Q: The target is a DUF1593 domain-containing protein from Bacteroidales: MKKVLFFFFFLTAWSLYSEAQVANEDKHRLIVTTDLGGTDPDDIQSMIHLLLCSNVIDIEGLISSQVWMDDPDKTAKISEVVEQFGEVLPRLNKHAEGDPSLNQLRAIIKRGQPSSNMTGVGQDKDSPGSELIISVVDKKKDQRPVWLAAWGGMNTIAQALWKVKHTRSEKDLKKFTAKIRIYDV

The starting nanobody is: EVQLVESGGGLVQPGGSLRLSCAASGSISILNTMAWYRQAPGKGRELVAGIILNVEKNYADSVKGRFTISRDNAKNTLYLQMNSLRPEDTAVYYCAFEDFVAAGEDDFDYWGQGTLVTVSS

Co-folded model of the target and the binder:
């Protein structure tokens, strides 16, 4: 009886571990920076499509970046889309595994840089969004590349890199940048 | 290290055009920032245009709509197309390069020799 119970637990633990490892290793890690276009419906539609793919993509950041001087912060608009997605999430979980919880999605919505171009990047200009990029890339337990998709808001990515460059050795900067992939849309 | 070779400066009449080139050589990462600065006589050096992280273009307000920055990644060459030139565009134009990101003049470690642009009748 003891040998049978040990053998059963060993086989079940191995099977579950193997399936979890394969699923996690196949998913891309993604941070999106977006200006959300104010009234541009294409940006909102793109956000909805991204959230519908969240079972096959590890979405680790949704960052609102301003493109124009004095643009309003758009994190509230991102939050609105995420809350509407959360209303359908229980039905989606019946048909696909690996979807994030609504709390996980809420936690990755950050305000990025308030100013565009080089004038919005530099010393003392850290944002919650630029710090999120750094913390996501710095996760030692996850060695997969982090994709940074710029749907507008390249300035937030630039601030993250500016800070790493000015606070770390050249060797540690190279380690950081080797882990990122920048996708311009 | 990185070396920058500028070309394309010269004398031109108001309303004319010039194209500046800056060839970068050496150890160059894909993720870099290049920019054009200019310095008029008796003035400080000012940003004209830049390409941040090899993607995002920006321009000084004084040159928007007249100047176009571009880059050939295969040749690691930065270009500045200058149209509708004015006497106030007269300056020495410098190419600047930095690995990864640069936010202002002091962030650039690598500079060209400068090329003179003179706009006068």
């Amino acid at each position: 009886m003891k040998k049978v119970l040990f053998f059963f637990f060993f086989l079940t633990a191995w099977s579950l571990y193997s399936e979890a490892q394969v699923a996690n290793e196949d998913k891309h890690r993604l941070i999106v920076t977006t200006d959300l276009g104010g009234t541009d419906p294409d940006d909102i539609q793109s956000m909805i499509h991204l959230l519908l793919c969240s079972n096959v993509i590890d979405i680790e950041g949704l960052i609102s970046s301003q493109v124009w001087m004095d643009d309003p912060d758009k994190t509230a608009k991102i939050s609105e889309v995420v809350e509407q997605f959360g209303e359908v999430l229980p039905r989606l979980n019946k048909h696909a595994e690996g979807d994030p919880s609504l709390n996980q999605l809420r936690a990755i919505i950050k305000r990025g840089q308030p100013s565009s171009n080089m004038t919005g990047v530099g010393q003392d200009k850290d944002s919650p969004g630029s710090e999120l990029i750094i913390s996501v890339v710095d996760k030692k337990k996850d060695q997969r590349p982090v994709w940074l998709a710029a749907w507008g808001g390249m300035n937030t990515i630039a601030q993250a890199l500016w800070k790493v460059k000015h606070t770390r050795s050249e060797k540690d900067l190279k380690k950081f940048t080797a882990k990122i992939r920048i996708y311009d849309v | 290290e990185v070396q920058l070779v500028e070309s394309g400066g010269g004398l031109v009449q108001p309303g004319g055009s010039l194209r500046l080139s800056c060839a970068a050589s050496g150890s160059i990462s894909i993720l870099n920032t290049m920019a054009w600065y200019r310095q008029a006589p008796g003035k400080g050096r000012e940003l004209v245009a830049g390409i941040i992280l090899n993607v995002e273009k920006n321009y000084a307000d004084s040159v928007k709509g007249r100047f176009t920055i571009s880059r050939d990644n295969a040749k690691n060459t930065l270009y500045l197309q200058m149209n509708s030139l004015r006497p106030e565009d007269t300056a020495v134009y410098y190419c600047a390069f930095e690995d990864f990101v640069a936010a202002g003049e002091d962030d650039f470690d690598y500079w060209g020799q400068g090329t003179l642009v003179t706009v006068s009748s």

A: All structures and binding effects here are computed rather than measured.

Q: Numbering each chain sequentially, the first trial is L53M, in the binder's CDR2. What happens?

A: Predicted affinity rises sharply. The starting design has no reliable placement on the target, whereas M53 settles against the target's M154, A158, L161 and I182. Flexible, unbranched methionine may fit this hydrophobic patch more easily than leucine. This becomes the baseline, the design that further swaps build on.

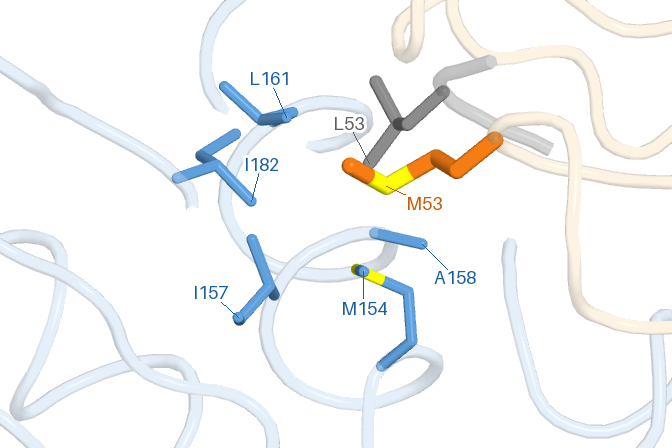
L53M with target M154, A158, L161 and I182, the old side chain in gray, the new in orange and target residues in blue. The close-ups each come from a single predicted structure, whose polar contacts are dashed; some don't hold up in repeat predictions, and the text doesn't count them.

Q: What about N32S/N58Y, in CDR1 and CDR2?

A: Predicted affinity is essentially unchanged, so the baseline stays. Binder position 32 has no consistent contact either way. N58 lies against the target's N117 and M118, while the larger tyrosine meets only M118.

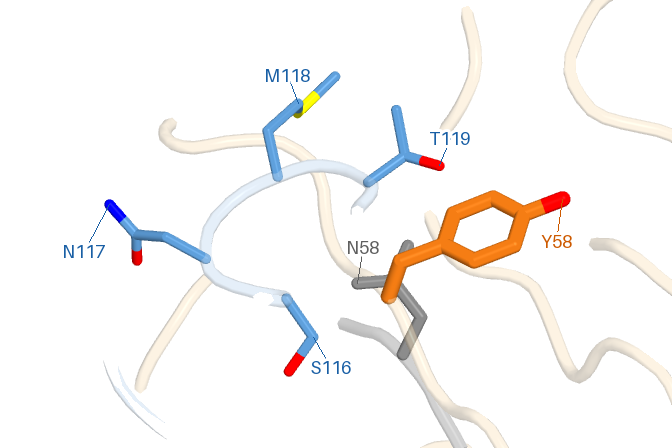
N58Y with target S116, N117, M118 and T119.

Q: And G50F/A102F, in CDR2 and CDR3?

A: The calculation strongly disfavors the pair. G50 has no stable contact and A102 only grazes the target's M118; with two phenylalanines, the binder cannot be placed reliably. There may be too little room for one or both rings.

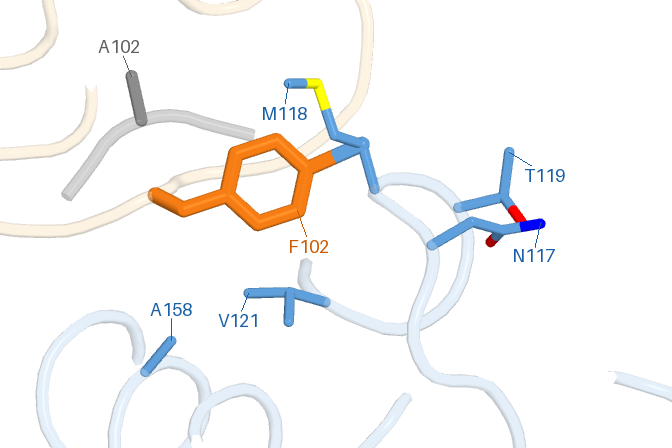
A102F with target M118, V121 and A158.

Q: How does Y59N/D107E fare?

A: It is predicted to bind better, and both swaps join the baseline. In CDR3, D107 hydrogen-bonds to the target's W162 and H166. E107 gives up H166 but both bonds to W162 and rests against it, perhaps thanks to its extra methylene. CDR2 position 59 makes no lasting contact before or after, though either swap could be responsible.

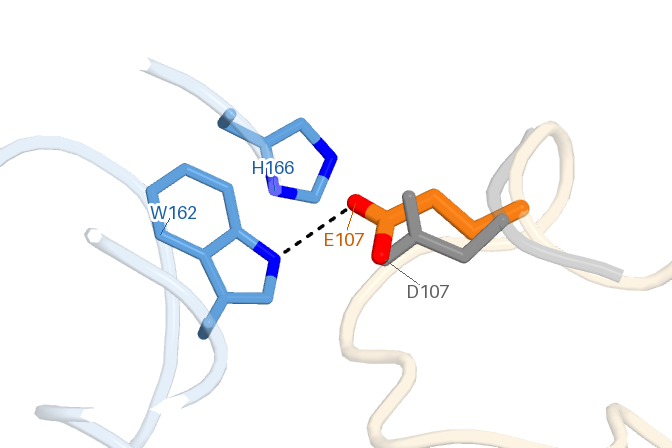
D107E with target W162 and H166.

Q: What does I52G do in CDR2?

A: Predicted affinity falls steeply. I52 sits against the target's M118 and V121, and with glycine no dependable pose emerges. Removing the side chain probably costs hydrophobic contact and may loosen the loop.

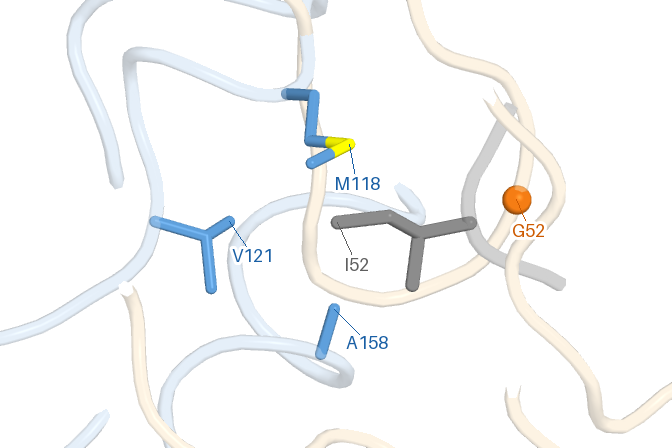
I52G laid onto the earlier design's pose, with target M118, V121 and A158.

Q: What comes of N54S/F100Y?

A: This design is predicted to bind far worse. In CDR3, F100 nestles among the target's L161, K165, L173 and T177, but tyrosine keeps only the last two. Its hydroxyl may be unwelcome in this largely nonpolar pocket. In CDR2, serine also loses N54's faint contact with target D184, so the blame cannot be assigned to one swap.

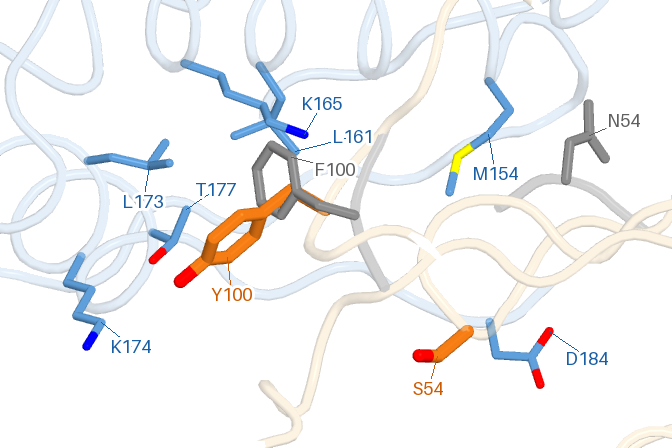
N54S/F100Y with target L161, K165, L173, T177 and D184.

Q: And F100Y/A103P, both in CDR3?

A: It is heavily disfavored by the calculation. In the baseline, F100 fills its pocket and A103 touches the target's V121 and W162; the variant has no trustworthy pose. Proline's backbone constraint, the added hydroxyl or both could be at fault.

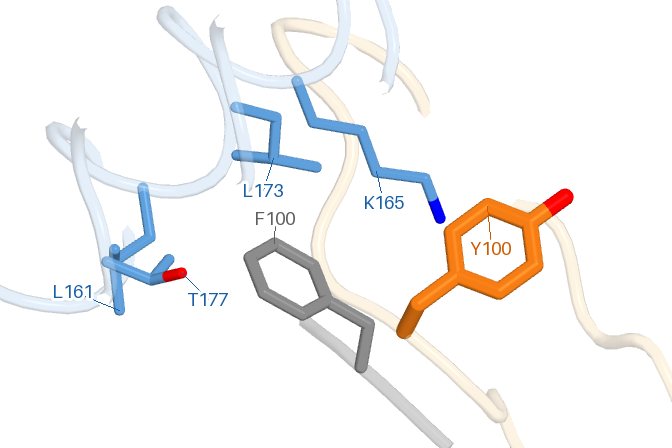
F100Y laid onto the earlier design's pose, with target L161, K165, L173 and T177.

Q: What about I52F/F100Y?

A: Predicted affinity falls, and the binder docks differently. Binder position 52 trades the target's M118 and V121 for A158, L161, W162 and K165. Y100 leaves the pocket to lie against target S169 and E170, hydrogen-bonding to the backbone of R168 and E170. These new bonds apparently do not repay what is lost.

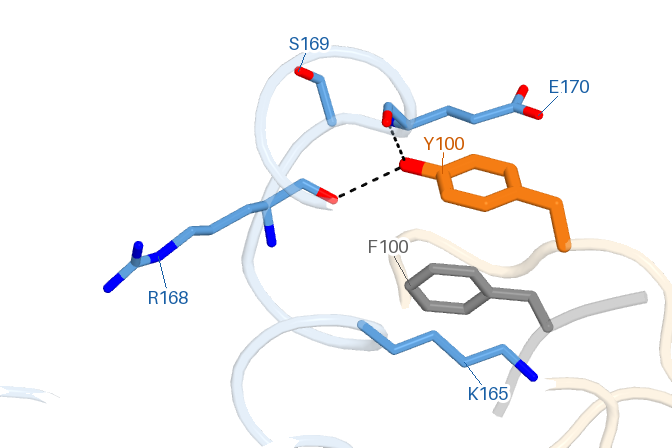
F100Y with target R168, S169 and E170, the old binder laid onto the new pose.

Q: How does T33I/G50V do, in CDR1 and CDR2?

A: It is predicted to bind much worse. T33 and G50 only skim the target's M118. Their replacements land elsewhere in a different pose, I33 against target R91, L92 and H95, and V50 against H95. Added hydrophobic bulk here may disturb the original fit.

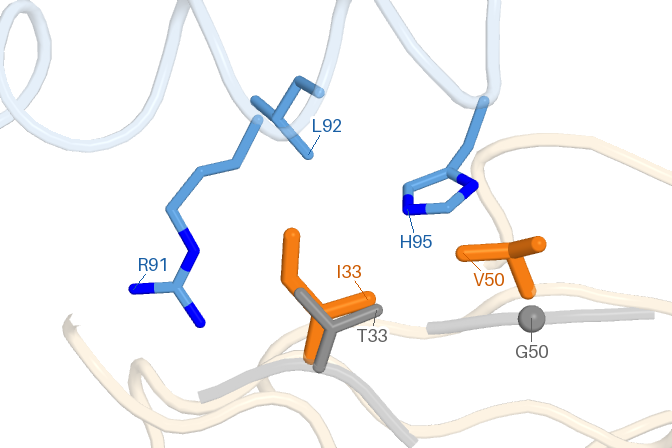
T33I/G50V with target R91, L92 and H95, the old binder laid onto the new pose.

Q: And I52F/N54S, both in CDR2?

A: Predicted affinity rises, and the pair enters the baseline. Where I52 meets the target's M118 and V121, F52 covers M118, M154 and A158, a nonpolar surface suited to a ring. Where N54 just brushes target D184, S54 hydrogen-bonds to it through both backbone and side chain.

Nearby, the binder's V55 gains contact with target M118, and E56 forms a backbone-to-backbone hydrogen bond with it. In exchange, M53 lets go of target A158 and L161, and N58 of target N117. Each swap appears earlier in a disfavored pair with F100Y, which casts suspicion on the tyrosine.

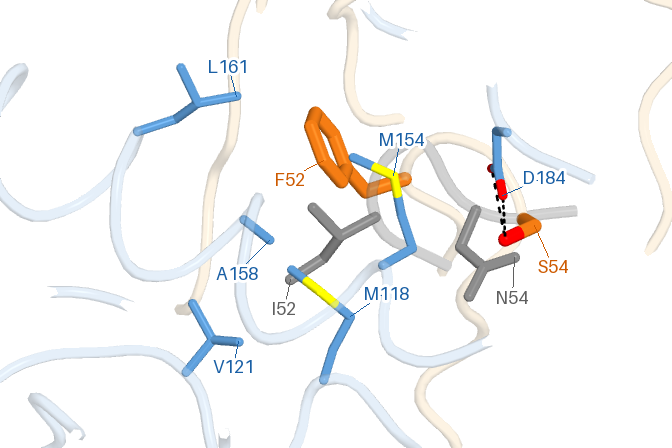
I52F/N54S with target M118, M154, A158 and D184.

Q: What does F100Y/A103P do on this baseline?

A: Again, predicted affinity falls a long way. Y100 holds none of F100's pocket contacts, and position 103 exchanges target V121 for a glancing touch on H166. The pose shifts: the binder's L31 and F52 reach target K165, while F52 leaves M118 and S54 loses its backbone bond to D184.

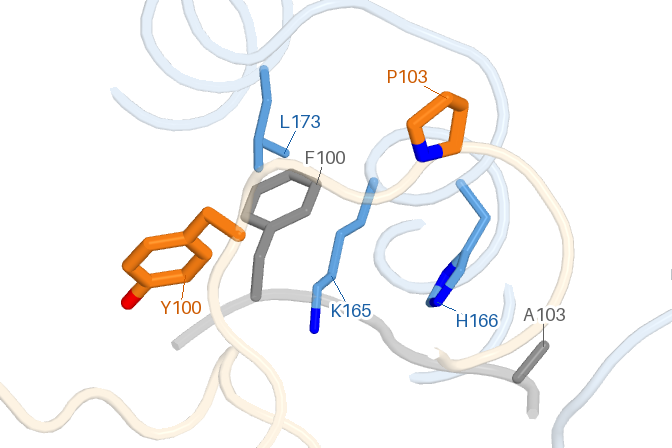
F100Y/A103P with target K165, H166 and L173, the old binder laid onto the new pose.

Q: And N59Y/F100Y?

A: The calculation strongly disfavors it and finds no convincing placement. N59 has no regular target contact, and tyrosine there is compatible with docking in an earlier baseline. That makes disruption of F100's pocket contacts the likelier cause.

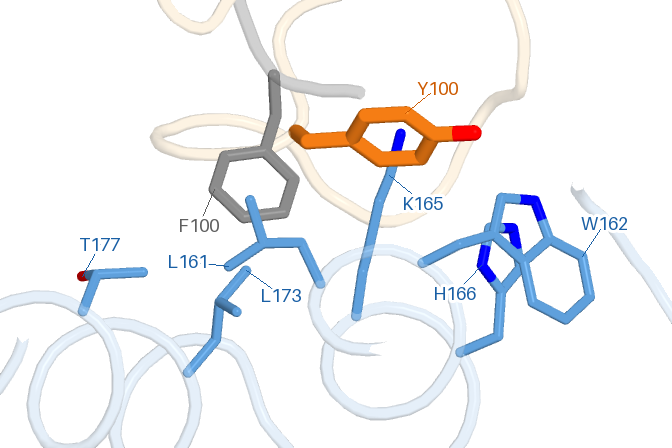
F100Y laid onto the earlier design's pose, with target L161, K165, L173 and T177.

Q: What happens with L31R/K57R, in CDR1 and CDR2?

A: The variant is predicted to bind far worse. Binder position 31 stays marginal, near target I182. K57 rests on target M118, but in a shifted pose R57 forms a salt bridge with target D35 while approaching the like charge of target K3. S54's backbone bond and V55's contacts with target N117 and M118 disappear, which probably outweighs the new ion pair.

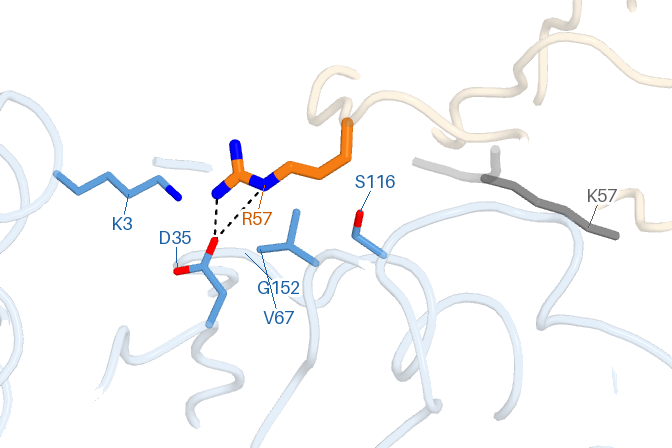
K57R with target K3 and D35, the old binder laid onto the new pose.

Q: How about S54N/E56M?

A: Predicted affinity falls. Asparagine loses both of S54's hydrogen bonds to target D184. M56 spreads over the target's N117, M118, M154, N155 and A158, but without E56's backbone bond, and the binder's F52 and V55 come off M118. Broader packing at one position seems a poor substitute for that network.

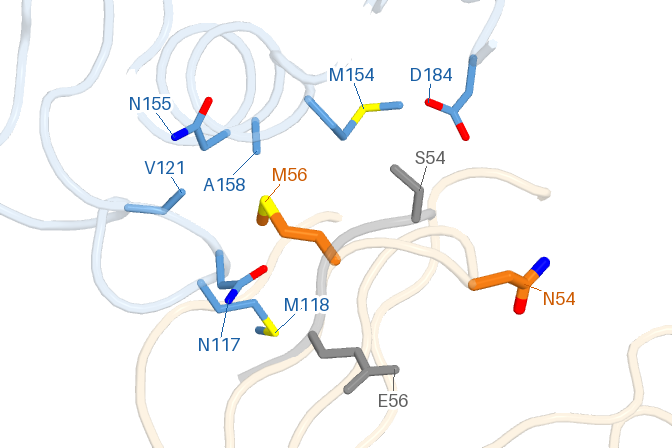
S54N/E56M with target N117, M118, M154, N155 and D184.

Q: And S54D/E98D?

A: The pair is strongly disfavored by the calculation. CDR3 position 98 keeps its salt bridge to target K165 with either acid. D54, however, loses the bonds to target D184, plausibly because two carboxylates repel, and the binder's V55 and E56 detach from target M118. The shorter D98 may also contribute.

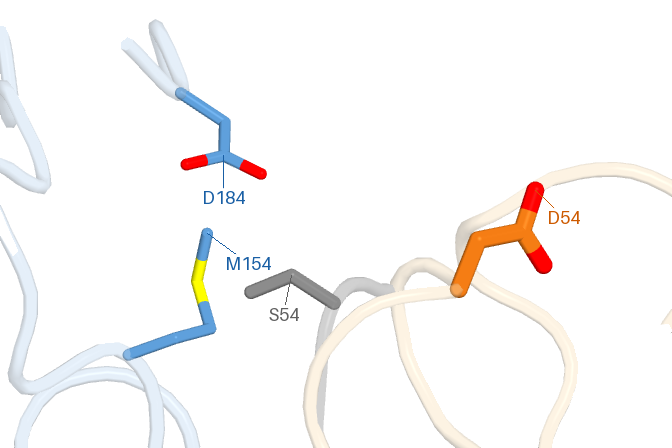
S54D with target M154 and D184.

Q: What does S54T do alone?

A: It is predicted to bind worse. Threonine retains a hydroxyl yet loses both bonds to target D184, and the binder's M53 regaining target I182 does not make up for it. The extra methyl may obstruct the geometry that serine allows.

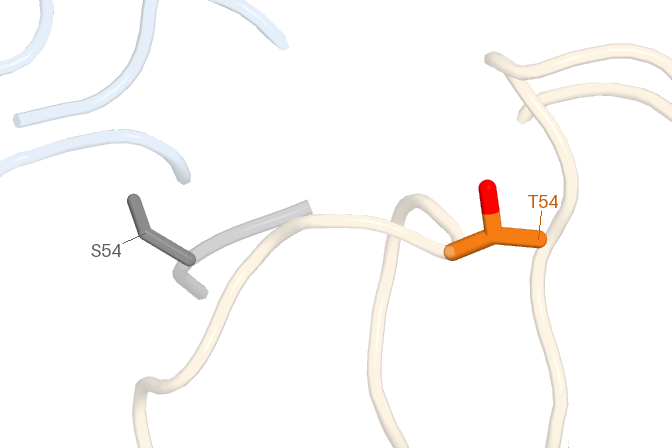
S54T, with the old binder laid onto the new pose.

Q: What about F100W/A103K?

A: Predicted affinity falls sharply. W100 keeps the target's K165 and L173 and adds E170, but loses L161 and T177, suggesting that the indole is too large for the pocket. K103 lacks alanine's contact with target V121. As the pose shifts, S54 also loses both bonds to target D184.

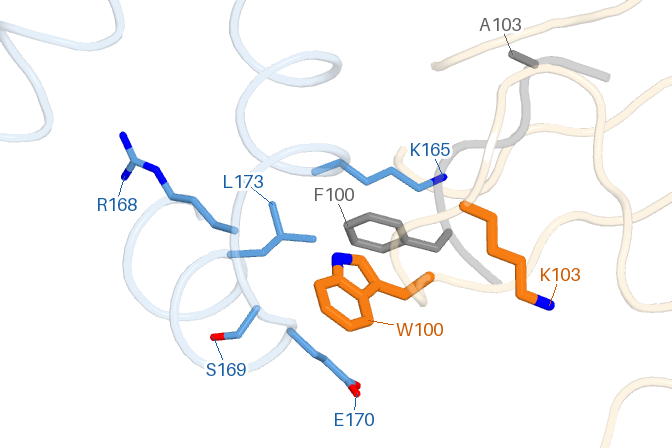
F100W/A103K with target K165, E170 and L173, the old binder laid onto the new pose.

Q: And V101Y/A103L, in CDR3?

A: This design is predicted to bind much worse. V101 lies against the target's L161 and W162, with a backbone hydrogen bond to K165. Y101 instead meets target L173, K174 and T177, hydrogen-bonding to the last, while position 103 moves from target V121 to E170. The larger side chains appear to push the binder out of register, costing S54's backbone bond and E107's bond to target W162.

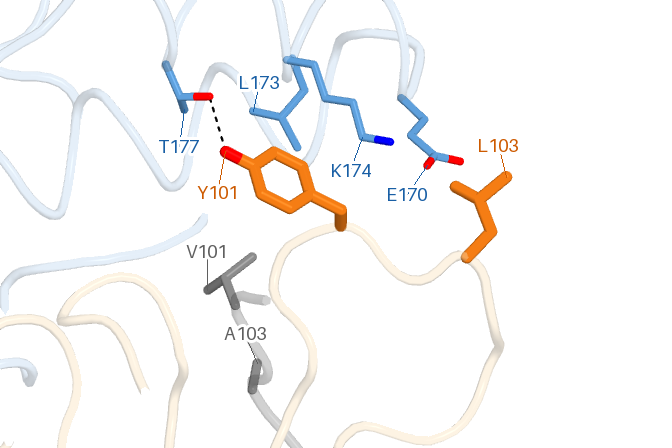
V101Y/A103L with target E170, L173, K174 and T177, the old binder laid onto the new pose.

Q: Which design comes out best overall?

A: The one carrying I52F/L53M/N54S/Y59N/D107E. It has a confidently modelled interface and is predicted to bind far better than the start. Its sequence is: EVQLVESGGGLVQPGGSLRLSCAASGSISILNTMAWYRQAPGKGRELVAGIFMSVEKNNADSVKGRFTISRDNAKNTLYLQMNSLRPEDTAVYYCAFEDFVAAGEDEFDYWGQGTLVTVSS

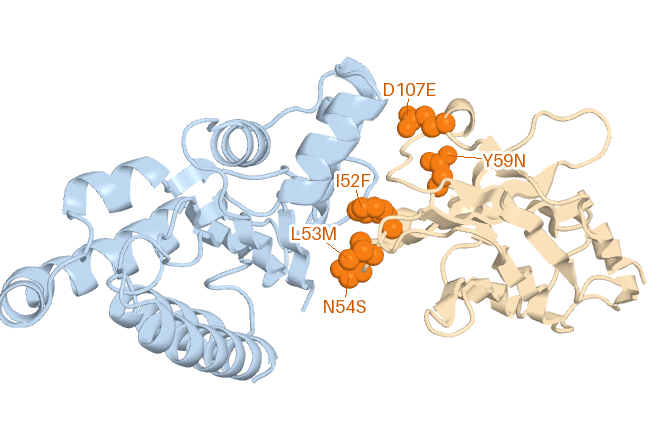
The final complex, with the target in pale blue, the binder in pale orange and side chains that differ from the start as orange spheres.

Q: What does this target want from a binder?

A: In CDR2, the predictions favor hydrophobic side chains around the target's M118 and M154, supplied by F52, M53 and V55, with K57 also leaning on M118. Methionine at 53 is the only gain traced to a single swap. Hydrogen bonds complete this patch: small, polar S54 pairs with target D184, and E56's backbone with that of target M118.

In CDR3, they favor phenylalanine at 100, in the pocket of target L161, K165, L173 and T177. Compact residues follow it, V101 against target L161 and W162, and A103 against target V121. Two acids flank them, E98 pairing with target K165 and E107 with target W162.

They disfavor glycine at binder position 52 and threonine in place of S54. Designs that replace S54 with asparagine or aspartate, put tyrosine or tryptophan at 100, carry arginines at 31 and 57, or add bulk at 50 or 101 to 103 are also predicted to bind worse, though that evidence all comes from paired swaps. New contacts are consistently disfavored when they come at the cost of moving the binder out of its pose.